# Mutating a minibinder against a Thalassobaculum metallohydrolase

Target, a D-Ala-D-Ala carboxypeptidase family metallohydrolase from unclassified Thalassobaculum: MSLALPDPKSSVIPDWQWKNFTPDELRCKYTGLLVVVPDFMDKLQTLREILGFPFIISSGYRHRTHPAERNKAQPGTHAYGRAVDIQVYGVRALAIVEQARAFGFTGIGVSQPNGSDGPRFVHLDDMTAAEGYHAPRPALWTY

Starting binder, 64 residues: QDMTLEELVEAIMADDGMEGAKEFGKAFLKWLKERGVKTLTYEEMLKFMKAYPELAAKAEAEAQ

Structure prediction before any mutation:
């Protein structure tokens, strides 16, 4: 069974409970739309609290019309509202990667290019094969 | 998908523009190998940082 893709027009944004994040930083950068999945945000908030340093969100929800999504044969994790890219590097990136699985994240992507010009971020998602996500999980990869 | 421990630490910490991170990564890998640690854990990283506080401080300052 394929996992149903949430529709931001019919999704209800819950009363905001995640004190270290804002809705605005999680909105699709292309459309301004937002899908919030409370179980995902609970994991993210808990990880943020344990690690004790700011998570700078470079990407949260991506509507399926986003340039990074619209050419995909199947929706990516950001289109489900269950992924973030966190702008981090050095020991902070290492700390996130080390703890992510213990906090329930199943997809861990590492972009840490050498030099000054590439984007340095860690991707986290909580998608699973058991619920019908189309890529293998758990997974750890580099870009 | 099966990155070695060395490959993972290097993918994150090896940056010619971040001397502290690079030094931290090398020393941390040596620490893990000497202790027989096969998986990367935050608990072990905290132990390492307590044992080598000046190295940890340099790498943390670069990460801010």
């Amino acid at each position: 069974m394929s996992l149903a893709l949430p529709d931001p027009k019919s999704s209800v944004i819950p009363d905001w409970q995640w004190k270290n994040f804002t809705p605005d930083e999680l909105r699709c950068k292309y459309t301004g739309l937002l899908v919030v999945v409370p179980d995902f945000m609970d994991k993210l908030q808990t990880l943020r609290e344990i690690l004790g340093f700011p998570f700078i969100i470079s990407s949260g929800y991506r509507h399926r019309t986003h340039p990074a999504e619209r050419n995909k044969a199947q929706p990516g994790t950001h289109a489900y509202g269950r992924a973030v890219d966190i702008q981090v590097y050095g020991v902070r990136a290492l700390a996130i990667v080390e703890q992510a699985r213990a906090f329930g994240f199943t997809g861990i992507g590492v972009s840490q290019p050498n030099g000054s010009d590439g984007p340095r971020f860690v991707h986290l998602d909580d998608m699973t094969a058991a619920e019908g996500y189309h890529a293998p999980r758990p997974a750890l990869w580099t870009y | 998908q099966d990155m070695t421990l060395e490959e993972l630490v290097e993918a994150i910490m090896a940056d010619d523009g971040m001397e502290g991170a690079k030094e931290f990564g090398k020393a941390f890998l040596k620490w893990l190998k000497e202790r027989g640690v096969k998986t990367l854990t935050y608990e072990e990283m905290l132990k390492f940082m307590k044992a080598y506080p000046e190295l940890a401080a340099k790498a943390e300052a670069e990460a801010q």

The target site comprised a helical face from Val91 to Arg101, neighboring Leu51, strand residues including Val110, Leu140 and Thr142, and loops bearing Tyr89, Asn114 and Arg120. All structures and binding effects here came from computation, not experiment. Each step mutated the parent sequence, meaning the best binder up to that point.

## Step 1

The binder received asparagine in place of Leu8, which had packed on target Val97 and Leu140, and leucine in place of Glu60, which had touched target Val91 and formed a salt bridge with Arg92. The pair was computed to be strongly unfavorable. No reliable pose emerged, plausibly because a hydrophobic contact and a charge pair were removed together.

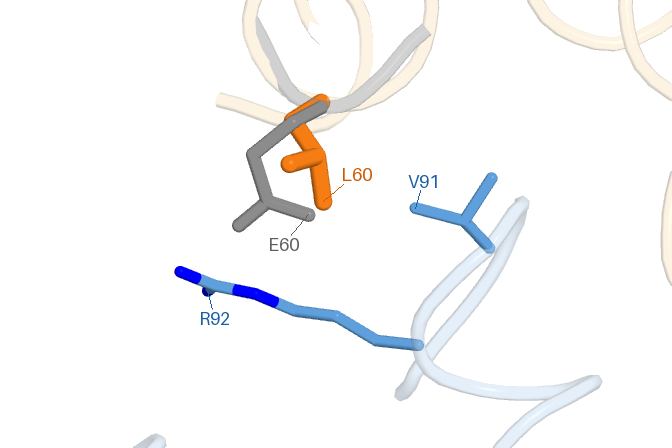
Leucine in place of Glu60, overlaid on the parent pose near Val91 and Arg92, with the old side chain gray, the new one orange and target residues blue. In every panel, a dashed line is a polar contact in that particular model; the discussion ignores those that don't recur across predictions.

## Step 2

Leucine went in place of Gln1, a hydrogen-bond partner of the target's Pro138 backbone, and alanine in place of Glu60, the partner of target Arg92. Predicted binding fell sharply and the pose became uncertain. Neither new side chain could have maintained the old polar interaction.

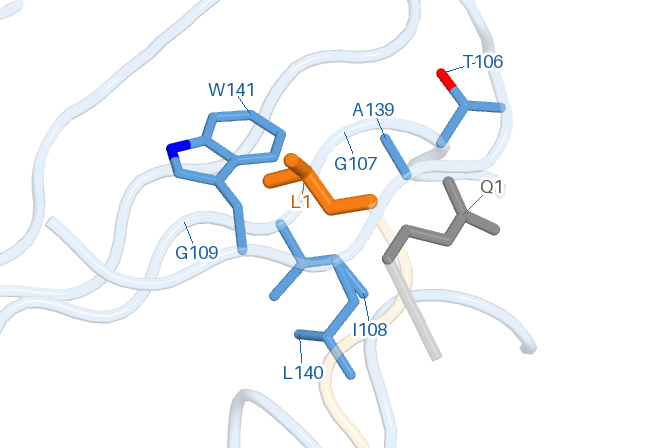
Leucine in place of Gln1, overlaid on the parent pose near target Ala139, Leu140 and Trp141.

## Step 3

This step put glutamine in place of Tyr42, which had rested on target Leu51, Ala95 and Gln99, and lysine in place of Glu62, which had grazed target Tyr89. By the model, the variant was far less likely to bind. It had no dependable pose, perhaps for want of the ring's broad packing surface.

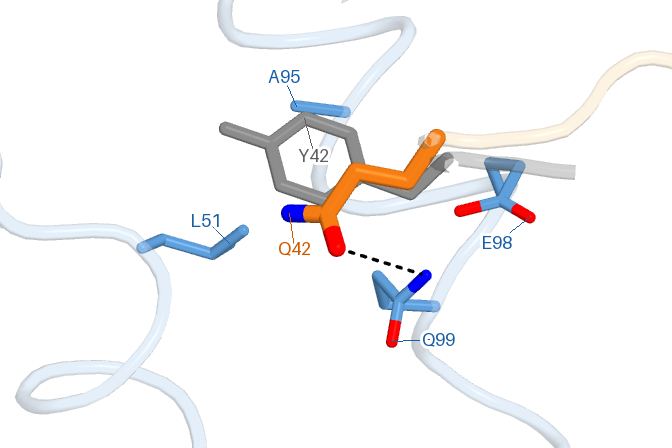
Glutamine in place of Tyr42, with target Leu51, Ala95 and Gln99.

## Step 4

The mutations were tyrosine in place of Gln1, leucine in place of Ala11, arginine in place of Thr41 and methionine in place of Ala59. Gln1 had bonded to target Pro138; the others had only brushed the target, at Gln112 and Thr142, Glu98, and Val91 respectively. The set was computed to be unfavorable. Its placement was unresolved, and the larger side chains may have crowded the interface.

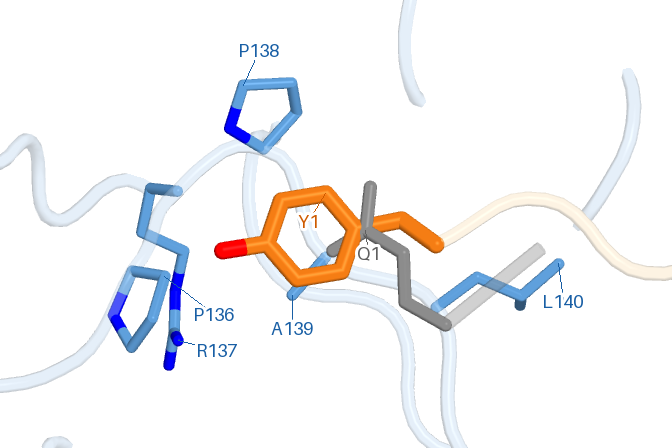
Tyrosine in place of Gln1, with target Arg137, Pro138 and Ala139.

## Step 5

Isoleucine was tried in place of Met3, which had packed on target Thr142, with glutamine in place of Glu62, near target Tyr89. These were predicted to diminish binding greatly. No clear pose remained, and the modest original contacts did not explain so large a loss.

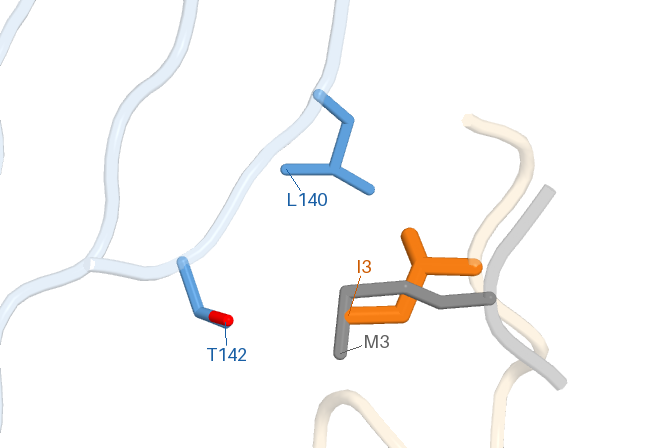
Isoleucine in place of Met3, with target Leu140 and Thr142.

## Step 6

The variant carried isoleucine in place of both Gln1 and Leu8, and asparagine in place of Leu40. The old residues had met the target at Pro138, at Val97 and Leu140, and at Leu94 and Glu98, respectively. Binding became much less likely in the model, with no settled pose. A polar amide at position 40 may have suited target Leu94 poorly.

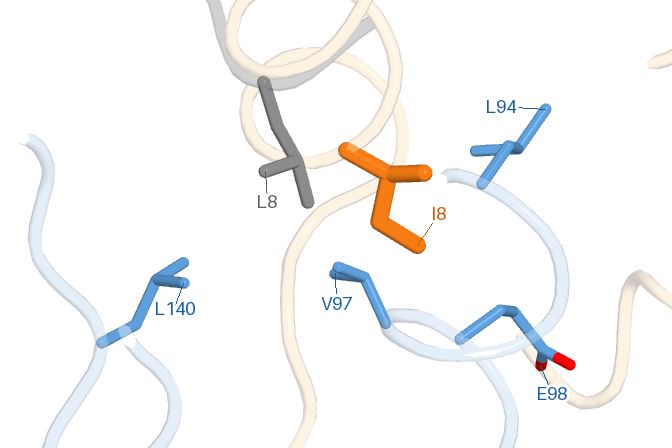
Isoleucine in place of Leu8, with target Val97 and Leu140.

## Step 7

This step combined isoleucine in place of Leu8, asparagine in place of Ala11, glutamate in place of Asp16 and serine in place of Thr41. Leu8 had packed on target Val97 and Leu140, and Asp16 had made a backbone hydrogen bond with target Asn114. Ala11 had skimmed target Gln112 and Thr142, and Thr41 target Glu98.

The combination was predicted to boost binding greatly and became the parent sequence. Ile8 packed on target Leu140, Asn11 additionally brushed target Val110, and Glu16 and Ser41 kept their predecessors' contacts. Such small shifts did not explain the gain, though they suggested that Ile8 alone had not caused the loss in step 6.

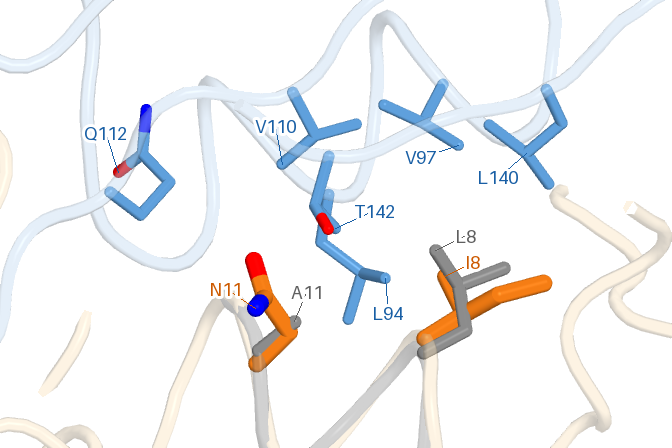
Isoleucine in place of Leu8 and asparagine in place of Ala11, with target Val110, Gln112, Leu140 and Thr142.

## Step 8

Phenylalanine went in place of Met3, now against target Leu140 and Thr142, and glycine in place of Leu40, against target Leu94 and Glu98. The computed effect was highly unfavorable, leaving no trustworthy pose. Glycine probably left a gap and loosened the binder's loop.

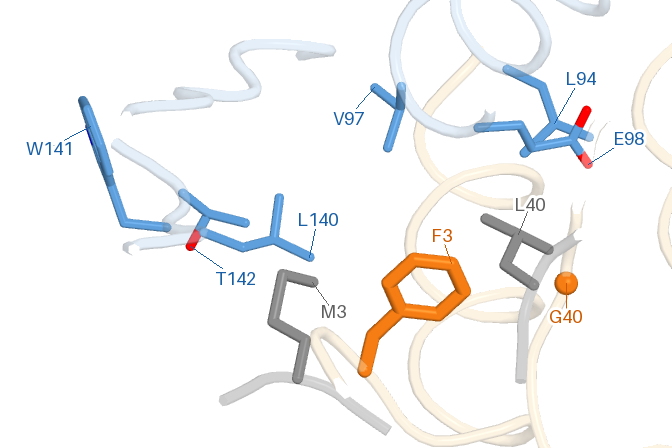
Phenylalanine in place of Met3 and glycine in place of Leu40, overlaid on the parent pose near target Leu94, Glu98 and Thr142.

## Step 9

The binder took methionine in place of Phe24, which had packed on target Val91, and arginine in place of Leu40, beside target Leu94 and Glu98. The model rated it far less likely to bind and could not place it reliably. Any attraction between arginine and target Glu98 apparently failed to offset the altered hydrophobic packing.

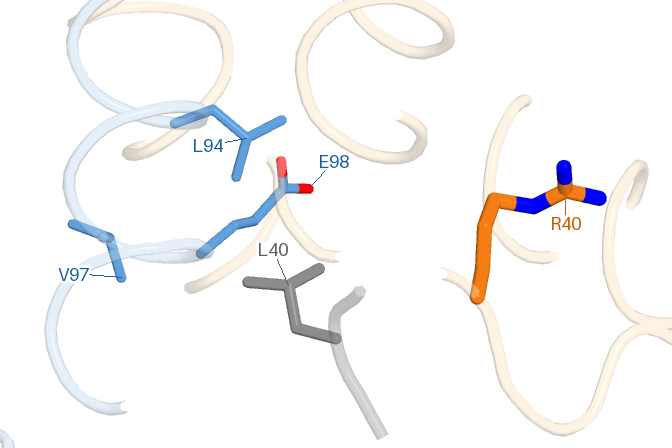
Arginine in place of Leu40, overlaid on the parent pose near target Leu94, Val97 and Glu98.

## Step 10

Asparagine went in place of Asp15, which had formed a salt bridge with target Arg120, and glycine in place of Ala21, which had no consistent target contact. The pair was computed to be favorable and was carried forward. Asn15 lightly touched the target's Gln112 to Gly115 loop and Arg120, while Gly21 still made no consistent contact. The salt bridge seemed dispensable, but the contacts did not account for the improvement.

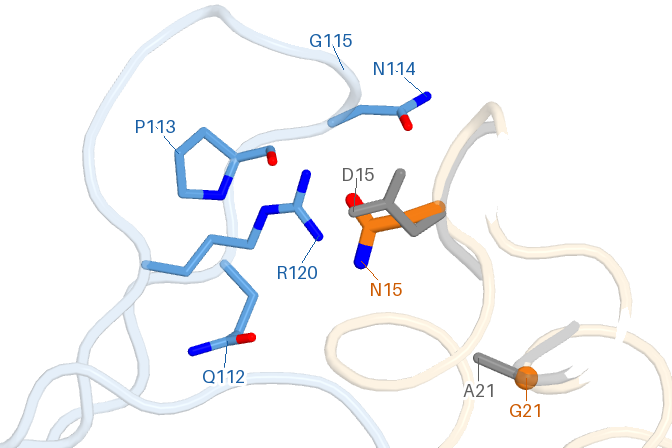
Asparagine in place of Asp15 and glycine in place of Ala21, with target Gln112 to Gly115 and Arg120.

## Step 11

This step put aspartate in place of Asn15, histidine in place of Glu16, tyrosine in place of Phe28 and methionine in place of Ala59. The first two had lain at the target's Asn114 loop, Phe28 on target Leu94, and Ala59 just within reach of target Val91. Predicted binding dropped steeply, without a credible pose. Changing both loop residues may have disturbed the backbone hydrogen bond with target Asn114.

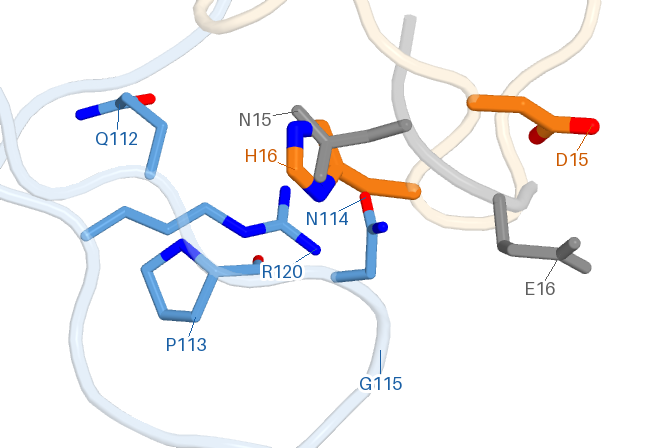
Histidine in place of Glu16 and aspartate in place of Asn15, with target Asn114 and Arg120.

## Step 12

The mutations were arginine in place of Asn11, phenylalanine in place of Met45, proline in place of Glu60 and leucine in place of Ala63. Asn11 had grazed the target around Thr142, Met45 had packed on target Val91, Leu94, Ala95 and Glu98, and the other two had covered target Gly90 to Arg92. Together they were computed to be very unfavorable. The pose was indeterminate, and proline could have distorted the binder's last helix.

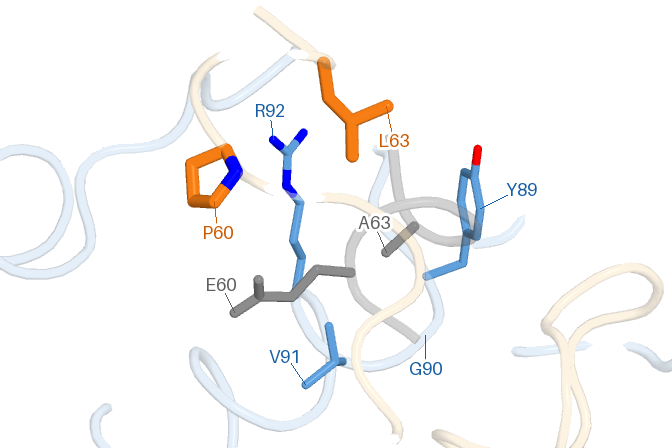
Leucine in place of Ala63 and proline in place of Glu60, overlaid on the parent pose near target Gly90, Val91 and Arg92.

## Step 13

The binder received proline in place of Met3, aspartate in place of both Ile8 and Glu16, and alanine in place of Asn11. Met3 and Asn11 had been near target Thr142, Ile8 on target Leu140, and Glu16 on target Asn114. The set was predicted to diminish binding severely, and no firm pose appeared. Burying a charge against target Leu140 was one likely cost.

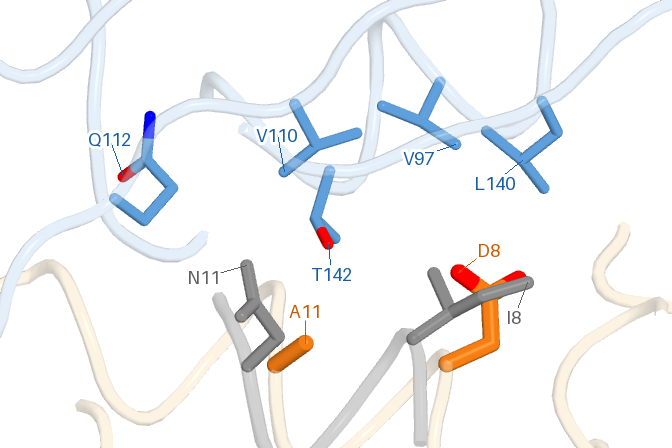
Alanine in place of Asn11 and aspartate in place of Ile8, overlaid on the parent pose near target Val110, Leu140 and Thr142.

## Step 14

Alanine went in place of Asn15, tryptophan in place of Leu40 and arginine in place of Glu62. Leu40 had packed on target Glu98, while Asn15 and Glu62 had brushed the target's Asn114 loop and Tyr89, respectively. This variant was much less likely to bind, by the model. Its pose was unclear; tryptophan may have been too bulky.

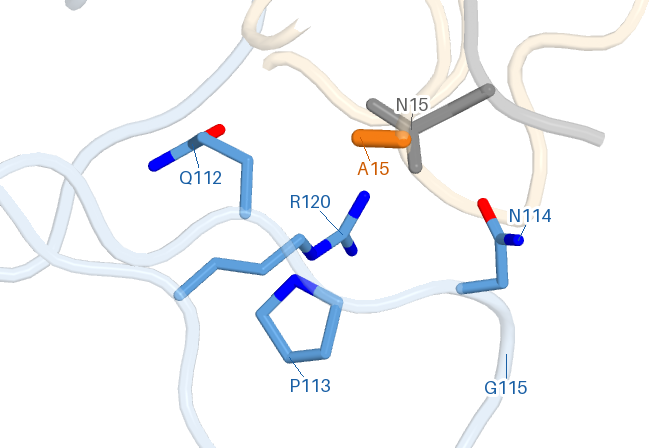
Alanine in place of Asn15, with target Gln112, Asn114 and Arg120.

## Step 15

This step used phenylalanine in place of both Leu40 and Ala59, and aspartate in place of Tyr42. Leu40 had met target Glu98, Ala59 had skimmed target Val91, and Tyr42 had covered target Leu51, Ala95 and Gln99. The result was computed to be strongly unfavorable, with no reliable pose. Aspartate would have lost the ring's packing and brought negative charge near target Glu98.

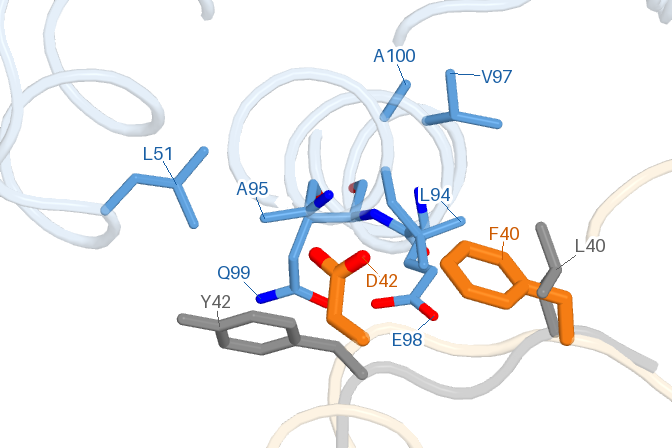
Aspartate in place of Tyr42 and phenylalanine in place of Leu40, overlaid on the parent pose near target Leu51, Ala95 and Glu98.

## Step 16

The variant had arginine in place of Met3, tyrosine in place of Phe28 and lysine in place of Leu46. Met3 had packed on target Thr142 and Phe28 on target Leu94, while Leu46 had no lasting target contact. The trio was predicted to boost binding and became the parent sequence.

Arg3 lay along target Leu140, Trp141 and Thr142, forming a backbone-to-backbone hydrogen bond with Leu140 and another hydrogen bond with Thr142. Tyr28 kept its packing and hydrogen-bonded to target Glu98, while Lys46 made no lasting contact. Binder Ile8, Val9 and Asn11 gained packing on target Val110, Leu94 and Thr142 respectively, and binder Ile12 lost target Val97. Adding hydrogen bonds while largely preserving packing probably helped, so Tyr28 alone was unlikely to explain step 11.

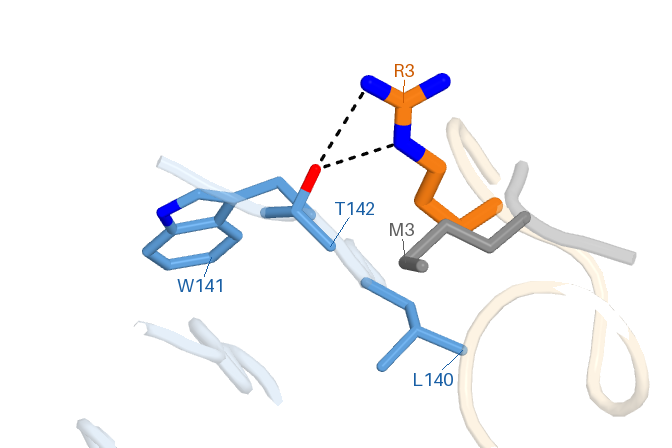
Arginine in place of Met3, with target Leu140, Trp141 and Thr142.

## Step 17

The mutations were tyrosine in place of Ile8, arginine in place of Glu16, glutamate in place of Leu40 and glycine in place of Ala59. The old residues had packed on the target at Val110 and Leu140, Asn114, Glu98 and Leu140, and Val91, respectively. Modelled binding fell markedly, and the pose was unresolved. Tyr8 may have been too large, and Glu40 may have repelled target Glu98.

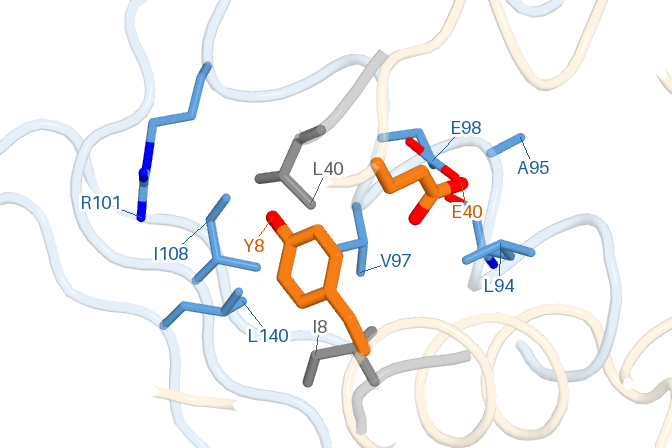
Glutamate in place of Leu40 and tyrosine in place of Ile8, overlaid on the parent pose near target Val97, Glu98 and Leu140.

## Step 18

Threonine went in place of Ile12, glutamine in place of Glu16 and phenylalanine in place of Tyr28. Ile12 had nestled among target Gly90, Ala93, Leu94, Val110 and Gln112, Glu16 had held target Asn114, and Tyr28 had engaged target Leu94 and Glu98. The model made binding far less likely and gave no convincing pose. Threonine probably underfilled a largely nonpolar hollow, and phenylalanine lacked the hydroxyl for target Glu98.

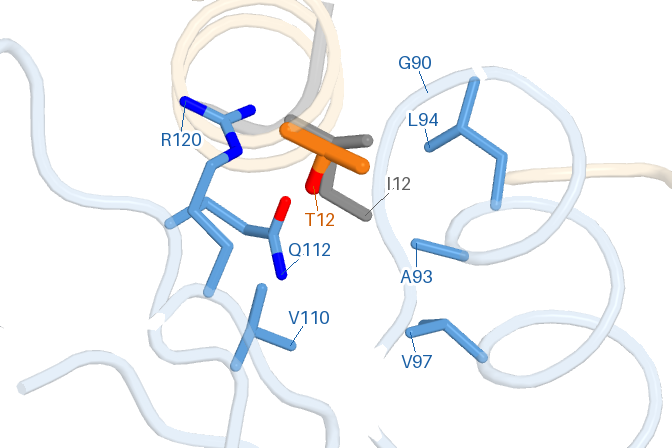
Threonine in place of Ile12, with target Ala93, Leu94, Val110 and Gln112.

## The resulting design

The best design came from step 16 and retained the mutations of steps 7 and 10. It had a confidently modelled interface and was predicted to be far more likely to bind than the starting binder.

Final binder: QDRTLEEIVENIMANEGMEGGKEFGKAYLKWLKERGVKTLSYEEMKKFMKAYPELAAKAEAEAQ

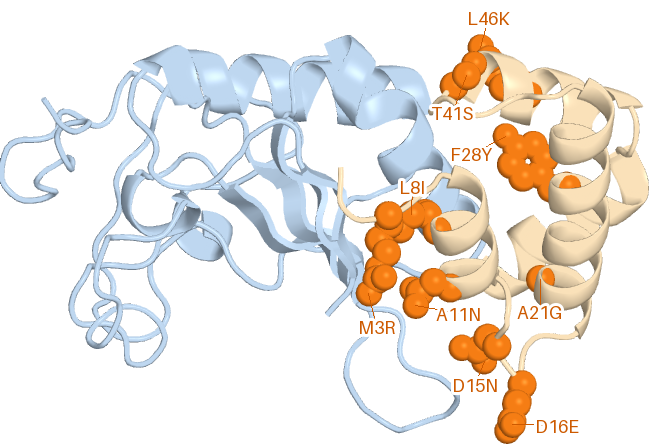
The final complex, with the target pale blue, the binder pale orange and side chains that differ from the start as orange spheres.

## What the predictions favored

Every step changed several residues, so individual preferences remained inferences. The predictions favored a hydrophobic center. Binder Ile8 and Ile12 covered target Leu140, Val110 and Ala93, while binder Val9, Met13, Phe24 and Met45 gathered around target Val91 and Leu94. Binder Leu40 lay against target Glu98 and Leu140, and the ring of binder Tyr42 spanned target Leu51, Ala95 and Gln99.

Around this center, they favored polar partners: binder Arg3 along the target's Leu140 to Thr142 strand, Tyr28 at target Glu98, Asn15 at target Arg120, Glu16 at target Asn114, and Glu60 paired with target Arg92.

The changes to avoid, judging from the disfavored combinations, were polar or aromatic residues at binder position 8, a smaller polar residue at 12, and bulk at 59. Every variant replacing binder Leu40, Tyr42, Glu60 or Glu62 was also predicted to diminish binding.